# Nanobody recognition of a Robinsoniella DNA ligase

Target, ATP-dependent DNA ligase from Robinsoniella (possibly a single domain): MANEEYIVTGYIYKVRNIYSLVLGRYRNGRLLYKGHITLGVSAGVIKTLVPTGRNPFSILPKGNENAIWVAHQVCTVEYIPNTKGAMRQPVFKGMRLDVYPEEVEE

Starting nanobody, numbered sequentially like the target: EVQLVESGGGLVQAGESLRLSCAASGSIISDGIAGWYRQPPGKQREGVAAIFSDDTANYAESVKGRFAISKANAKNTVYLQMNSLRPEDTAVYYCKVVTPKRKYWGQGTQVTVSS

Structure prediction before any mutation:
Amino acid sequence: MANEEYIVTGYIYKVRNIYSLVLGRYRNGRLLYKGHITLGVSAGVIKTLVPTGRNPFSILPKGNENAIWVAHQVCTVEYIPNTKGAMRQPVFKGMRLDVYPEEVEE
Amino acid sequence: EVQLVESGGGLVQAGESLRLSCAASGSIISDGIAGWYRQPPGKQREGVAAIFSDDTANYAESVKGRFAISKANAKNTVYLQMNSLRPEDTAVYYCKVVTPKRKYWGQGTQVTVSS
């Protein structure tokens, strides 16, 4: 299992009280889309996020048409690292208020 | 389809209050996440407040303590009470409702705060 930081850029309202976070990381100053995470995400966490109304990605990634974009914060994700370009079985482990979003790189 | 219509904007002096309303033509408020956004002159649109289906609210730091978001599910309406208005609150204010299926935007209402 790997534990790594990701940028929380937004969330998606899936069904009542179930939300996904929209994840990102920087590569050479560009914000890259890194998928969604649902498992371990509480409504309590979602309700602390401040909306911005602005898509931070250069191209809207598929499946994010209804995302609610937020002021960027950092979280920890636990996952199985043996899949190229994607996280396997990601689990939200908590917010990282001690890490600046600009420091979170691939 | 369902439409959102904002009202209550206008010209006021600094320190005064306004109440914005956002009426939905269909029943989307009770199960949606409703929010207010604003676009100041010459600036990008920014979030102001959001209210969840259980009435929990959050706010941008710049409006905390001055603005209050609320809703009336039976009236399909979302409100923004804006107190202690400042010139920097001048903007077009938009409401937005997001359900699991889709998002809805209003067309906006102008708020102008003069000194």

All structures were computed, and every verdict on binding came from a prediction about the interface rather than from measurement.

Trial 1. The nanobody received Ile33 to Val in CDR1 and Tyr59 to Pro in CDR2. Ile33 had packed against target Tyr11, Tyr13 and Ile68, while Tyr59 only grazed target Val50. Against the parent sequence, here the starting design, predicted binding favored the parent, and the edits were dropped. Val33 no longer reached Tyr11, and Pro59 made no lasting contact. Either the lost hydrophobic packing or proline's constraint on the backbone could have been responsible.

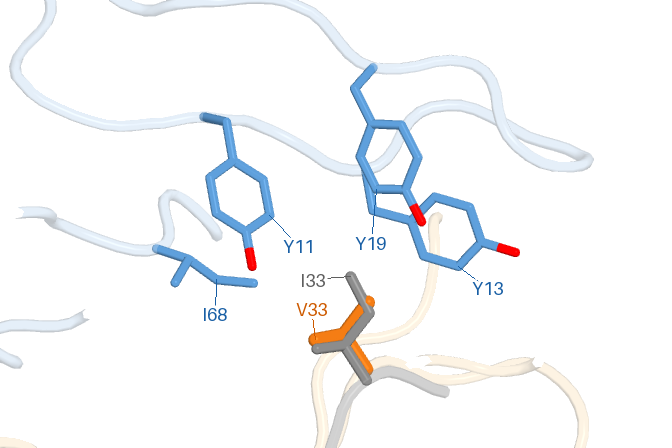
Ile33 to Val beside target Tyr11, Tyr13 and Ile68, with the old side chain gray, the new one orange and target residues blue. Here and below, any dashes link polar atoms that lie close in one sampled model; only those that persist from model to model count as bonds in the text.

Trial 2. Phe52 to Tyr altered a CDR2 ring that lay against target Tyr11, Ile46 and Lys47. The edit seemed strongly unfavorable to predicted binding and was discarded. The variant could not be placed reliably on the target. Tyrosine adds only a hydroxyl, so this largely nonpolar site probably lacked either room or a hydrogen-bonding partner for it.

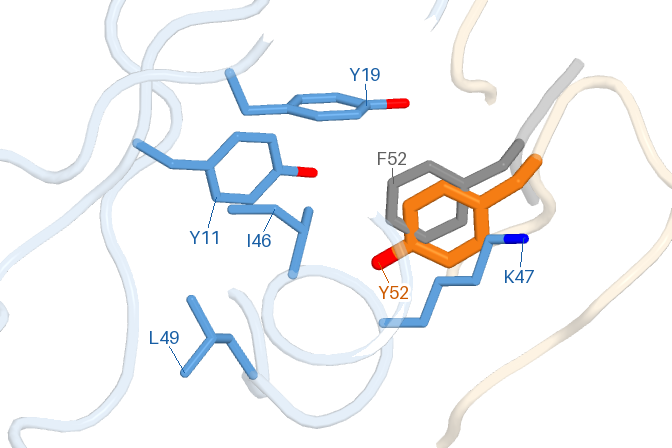
Phe52 to Tyr among target Tyr11, Ile46 and Lys47.

Trial 3. Ile33 to Val was paired with Asp54 to Thr in CDR2. Ile33 had rested on target Tyr11, Tyr13 and Ile68, and Asp54 had formed a salt bridge with target Lys47. Judged against the parent sequence, the variant's predicted hold was far looser, and it was set aside. No dependable binding geometry emerged. Since Val33 had still allowed docking in trial 1, suspicion fell on the lost negative charge, although that edit was not tested alone.

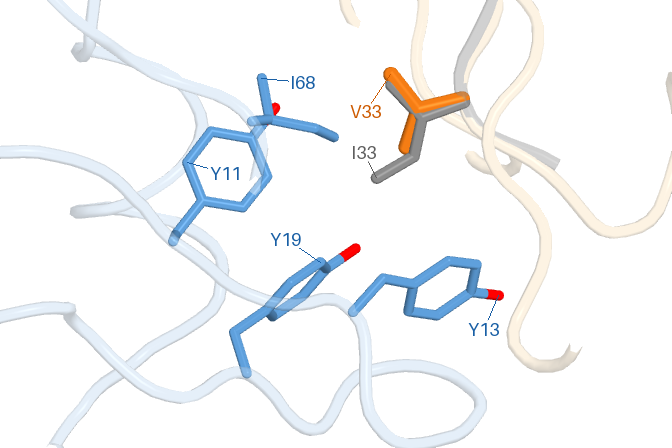
Ile33 to Val, superimposed on the parent's pose, near target Tyr11, Tyr13 and Ile68.

Trial 4. Thr56 to Ser and Tyr59 to Asn were made in CDR2, where Thr56 leaned on target Lys47 and Tyr59 brushed target Val50. In predicted binding the variant roughly tied with the parent sequence, which was retained. Ser56 kept the packing and hydrogen-bonded to Lys47, while Asn59 remained peripheral. Neither the threonine methyl nor the tyrosine ring appeared essential.

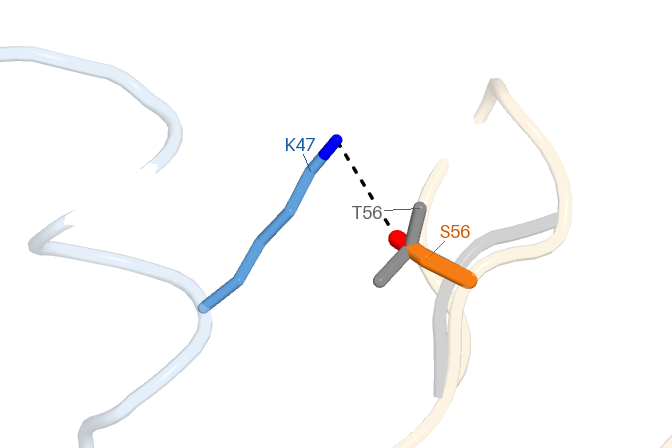
Thr56 to Ser next to target Lys47.

Trial 5. Lys96 to Gly removed a side chain at the base of CDR3 that scarcely touched target Ala67. The edit appeared favorable to predicted binding, and the variant became the parent sequence. Gly96 made no steady contact, but the nanobody's Lys103 now packed on target Asn66 and hydrogen-bonded to the backbone of Ala67 instead of Glu65. Removing a long, charged side chain may have let CDR3 settle more closely.

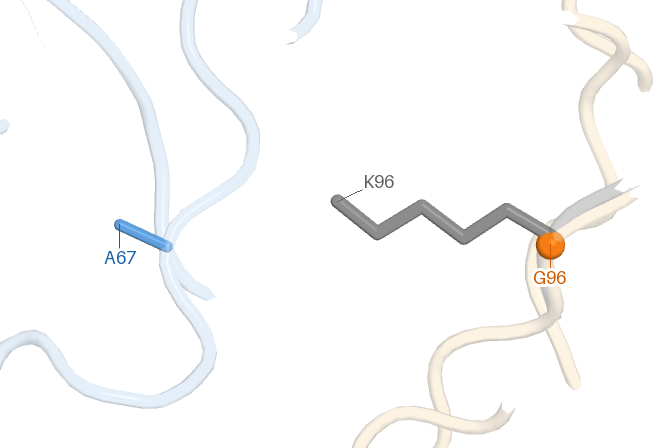
Lys96 to Gly near target Ala67.

Trial 6. Lys103 to Glu reversed a charge in CDR3. The lysine had packed on target Asn66, bonded to it through its own backbone, and hydrogen-bonded to the backbone of target Ala67. The variant's modelled hold was much looser than the parent's, and the edit was rejected. Glu103 only skimmed target Glu65 and Asn66, and the nanobody's Lys101 also lost its backbone bond to Asn66. A carboxylate cannot donate a hydrogen bond as lysine does, and Glu65 probably repelled it.

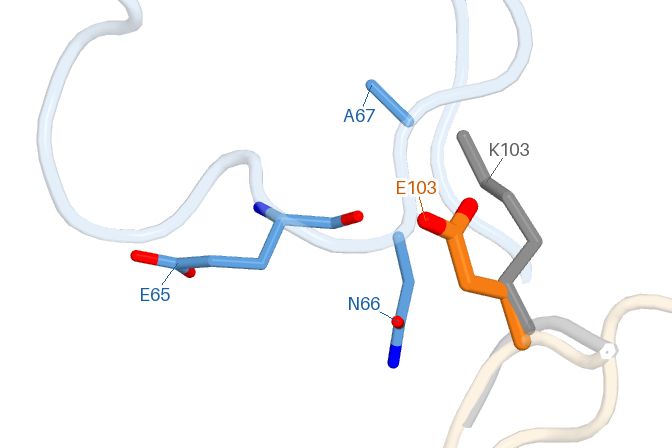
Lys103 to Glu beside target Glu65, Asn66 and Ala67.

Trial 7. Gly32 to Ala in CDR1 accompanied Ala50 to Ser in CDR2, at positions that lightly touched target Tyr13 and Pro51, respectively. Against the parent sequence, the predicted advantage went to the variant, and both edits were carried forward. The new residues remained marginal, but other contacts shifted. Framework Tyr37 gained packing on target Pro51 and framework Arg45 on target Gly53, while framework Gly47 moved its backbone bond from target Thr52 to Pro51. The nanobody's Phe52 lost touch with target Tyr11. A small reseating of the binder was a plausible cause, attributable to neither edit individually.

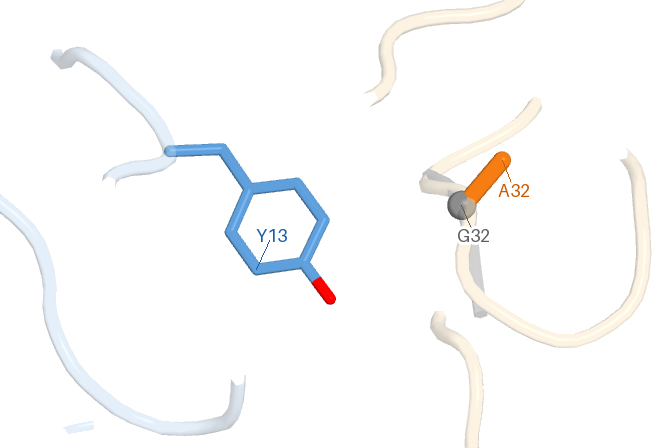
Gly32 to Ala near target Tyr13.

Trial 8. Lys101 to Thr and Arg102 to Lys changed neighbors in CDR3. Lys101 had bonded through its backbone to target Asn66, which Arg102 hardly touched. The pair seemed inconsequential for predicted binding and was not adopted. Both contacts persisted, presumably because a main-chain bond asks little of the side chain.

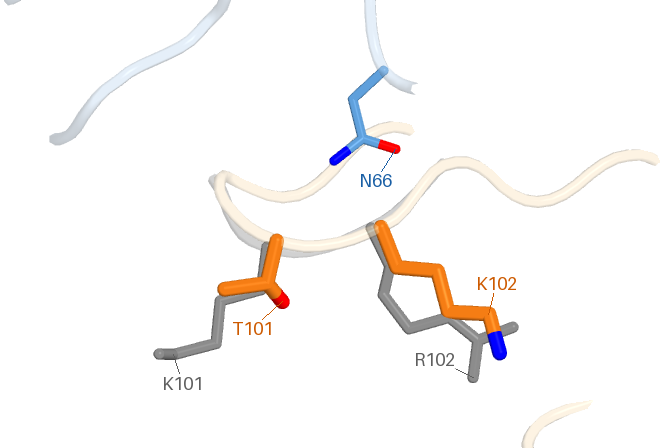
Lys101 to Thr and Arg102 to Lys beside target Asn66.

Trial 9. Phe52 to Gln was combined with Thr56 to Glu. Phe52 had packed on target Ile46 and Lys47, and Thr56 by now both touched and hydrogen-bonded to Lys47. Compared with the parent sequence, the predicted grip was far weaker, and the edits were abandoned. The modelling yielded no trustworthy pose. Replacing a nonpolar ring with a flexible amide was the likelier fault, given the sensitivity seen in trial 2, though Glu56 could have contributed.

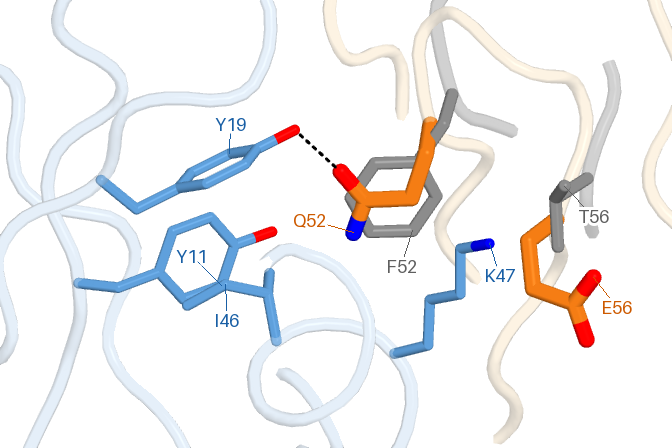
Phe52 to Gln and Thr56 to Glu with target Tyr11, Ile46 and Lys47.

Trial 10. Arg102 to Lys was joined by Lys103 to Glu. Arg102 had grazed target Asn66, whereas Lys103 had engaged both Asn66 and Ala67. Predicted binding favored the parent sequence by a wide margin, so it stayed. Glu103 again barely reached target Glu65 and Asn66, and the framework contacts partly slipped back to their earlier arrangement. The charge reversal, damaging on its own in trial 6, probably explained the result.

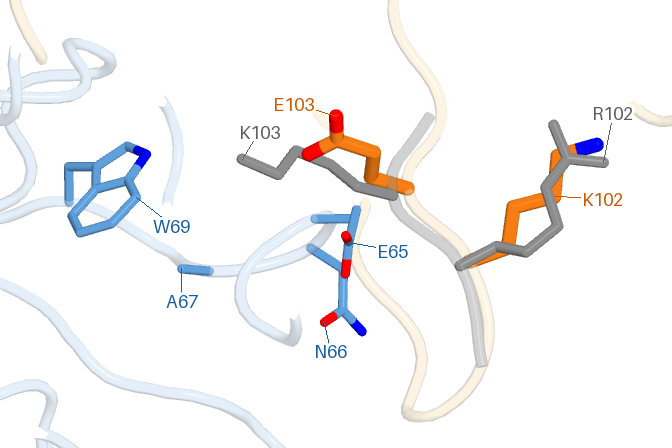
Arg102 to Lys and Lys103 to Glu near target Glu65, Asn66 and Ala67.

Trial 11. Ser50 to Ala and Thr56 to Asp were introduced together. Ser50 had skirted target Pro51, and Thr56 had packed and hydrogen-bonded against target Lys47. The combination appeared to make little difference to predicted binding, and the parent sequence was kept. Asp56 formed a salt bridge with Lys47, while Ala50 had no persistent contact. Either the bridge added little, or undoing Ser50 offset it.

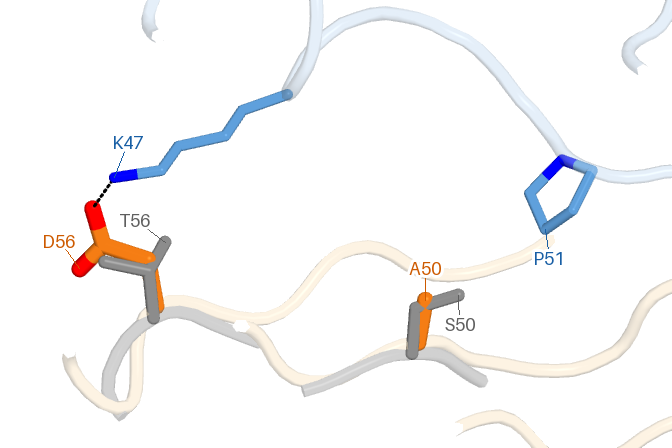
Ser50 to Ala and Thr56 to Asp with target Pro51 and Lys47.

Trial 12. Asp31 to Ser in CDR1 came with Ser50 to Glu. Asp31 had made a backbone bond to target Tyr13 and a salt bridge with target Arg16, while Ser50 sat at the edge of target Pro51. The variant's expected hold was far looser than the parent's, and neither edit survived. Its position on the target was uncertain. A large, charged residue may not have fitted where alanine and serine had, but the loss of Asp31's charge could also have mattered.

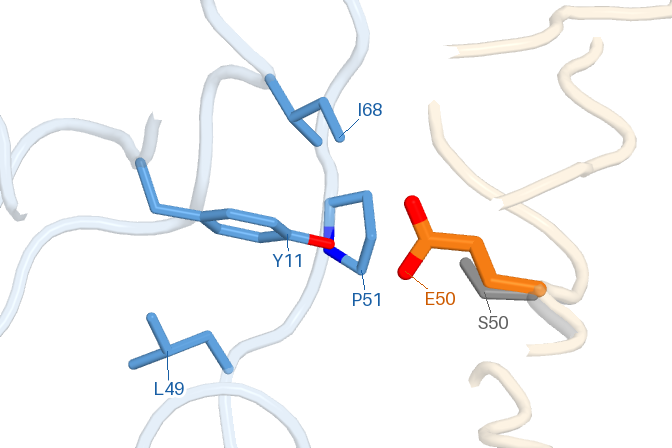
Ser50 to Glu, overlaid on the parent's pose, near target Tyr11, Leu49, Pro51 and Ile68.

Trial 13. Lys101 to Thr was made alone, at the residue whose backbone bonded to target Asn66. The predicted contest with the parent sequence was essentially a tie, and the lysine stayed. Thr101 preserved the bond, supporting the inference that the main chain did the work here.

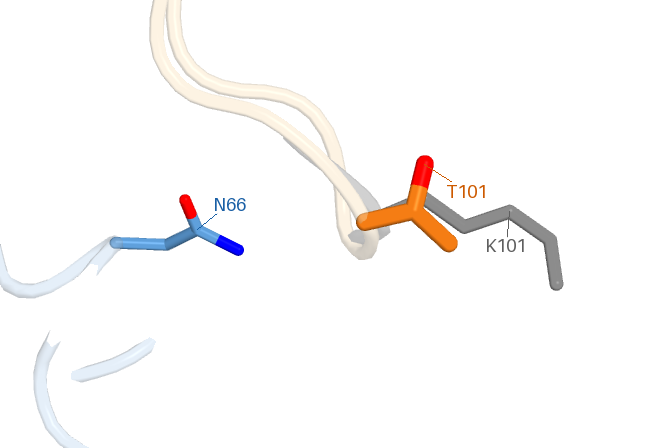
Lys101 to Thr beside target Asn66.

Trial 14. Thr99 to Tyr enlarged a CDR3 residue in only slight contact with target Tyr13. The edit seemed highly unfavorable to predicted binding and was not kept. Tyr99 gained no real packing. In the framework, Gln44 gained a hydrogen bond to target Arg54 and Gly47 one to target Thr52, while Arg45 left target Gly53. These shifts did not explain so large a loss, though the bulky ring may have disturbed CDR3.

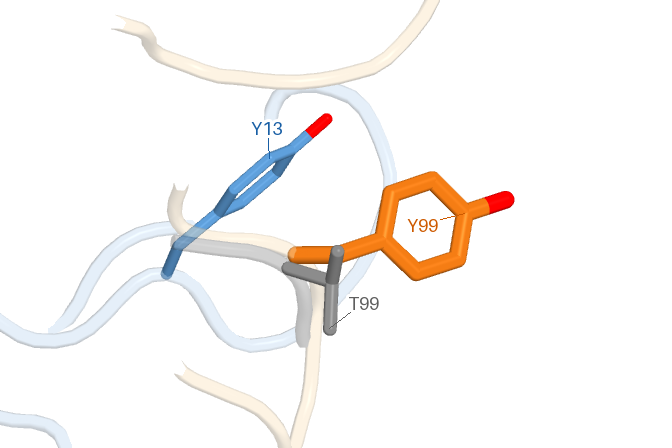
Thr99 to Tyr near target Tyr13.

Trial 15. Ile33 to Met and Phe52 to Trp reshaped two hydrophobic contacts. Ile33 had packed on target Tyr11, Tyr13 and Ile68, and Phe52 on target Ile46 and Lys47. Measured against the parent's prediction, the modelled hold was much weaker, and both edits were dropped. No convincing complex was obtained. Both replacements were still hydrophobic, suggesting that shape mattered at one or both sites.

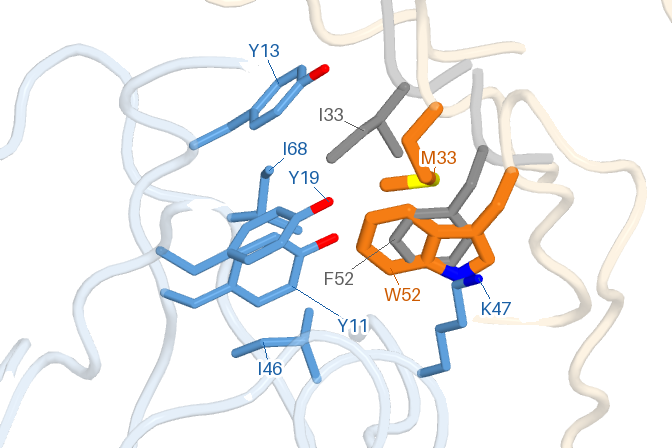
Ile33 to Met and Phe52 to Trp among target Tyr11, Tyr13, Ile46, Lys47 and Ile68.

Trial 16. Thr56 to Asp was paired with Ala57 to Thr in CDR2. Thr56 had packed and hydrogen-bonded against target Lys47, and Ala57 had no stable contact. Against the parent sequence, predicted binding favored the variant, and both edits were kept. Asp56 joined the nanobody's Asp54 in pairing with Lys47, while Thr57 stayed clear of the target. The same bridge had accompanied a tie in trial 11, so the gain may have depended on retaining Ser50 or on Thr57 steadying the loop.

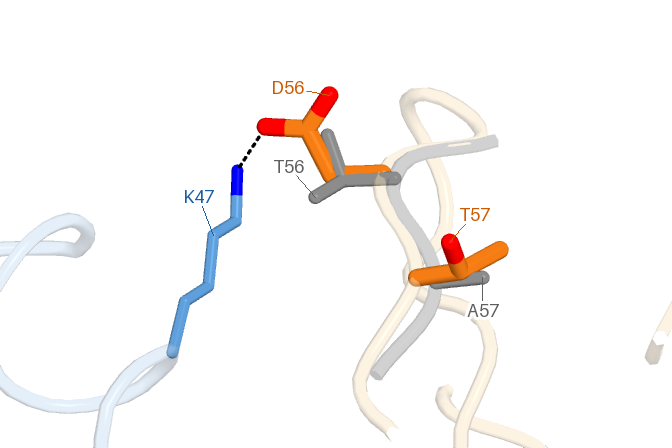
Thr56 to Asp and Ala57 to Thr near target Lys47.

The best design carried Gly32 to Ala, Ala50 to Ser, Thr56 to Asp, Ala57 to Thr and Lys96 to Gly. It had a confidently modelled interface and was predicted to bind far better than the starting nanobody.

Final sequence: EVQLVESGGGLVQAGESLRLSCAASGSIISDAIAGWYRQPPGKQREGVASIFSDDDTNYAESVKGRFAISKANAKNTVYLQMNSLRPEDTAVYYCGVVTPKRKYWGQGTQVTVSS

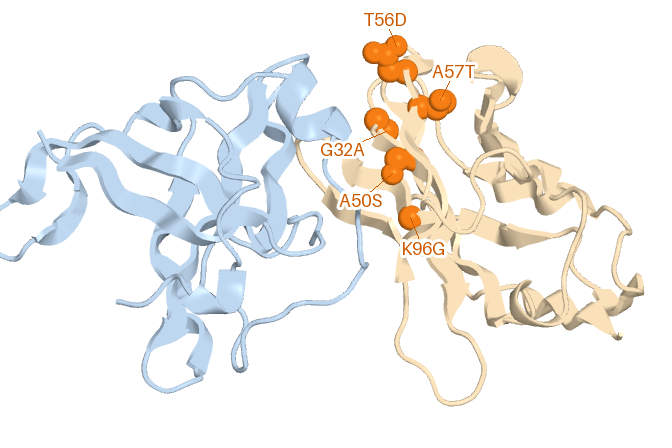
The final complex, with the target pale blue, the nanobody pale orange and the side chains that differ from the start as orange spheres.

For this target, the predictions favored closely fitted hydrophobic side chains at two binder positions: Ile33 against target Tyr11, Tyr13 and Ile68, and Phe52 against target Ile46 and Lys47. They favored acidic residues at binder positions 54 and 56 around target Lys47, and a hydrogen-bond donor, Lys103, at the target's Asn66 and Ala67. Framework Tyr37, Gln44, Arg45 and Gly47 held the target loop from Pro51 to Arg54, with further support from the binder's Asp31, Asn58, Val98 and Pro100, and from the backbone at position 101. Small residues suited the binder's marginal positions 32, 50 and 96.

The predictions argued against tyrosine at binder positions 52 and 99 and glutamate at 103. Less conclusively, because the edits came in pairs, they discouraged other replacements of Phe52, reshaping Ile33, removing the charge of Asp31 or Asp54, and placing a large acid at position 50.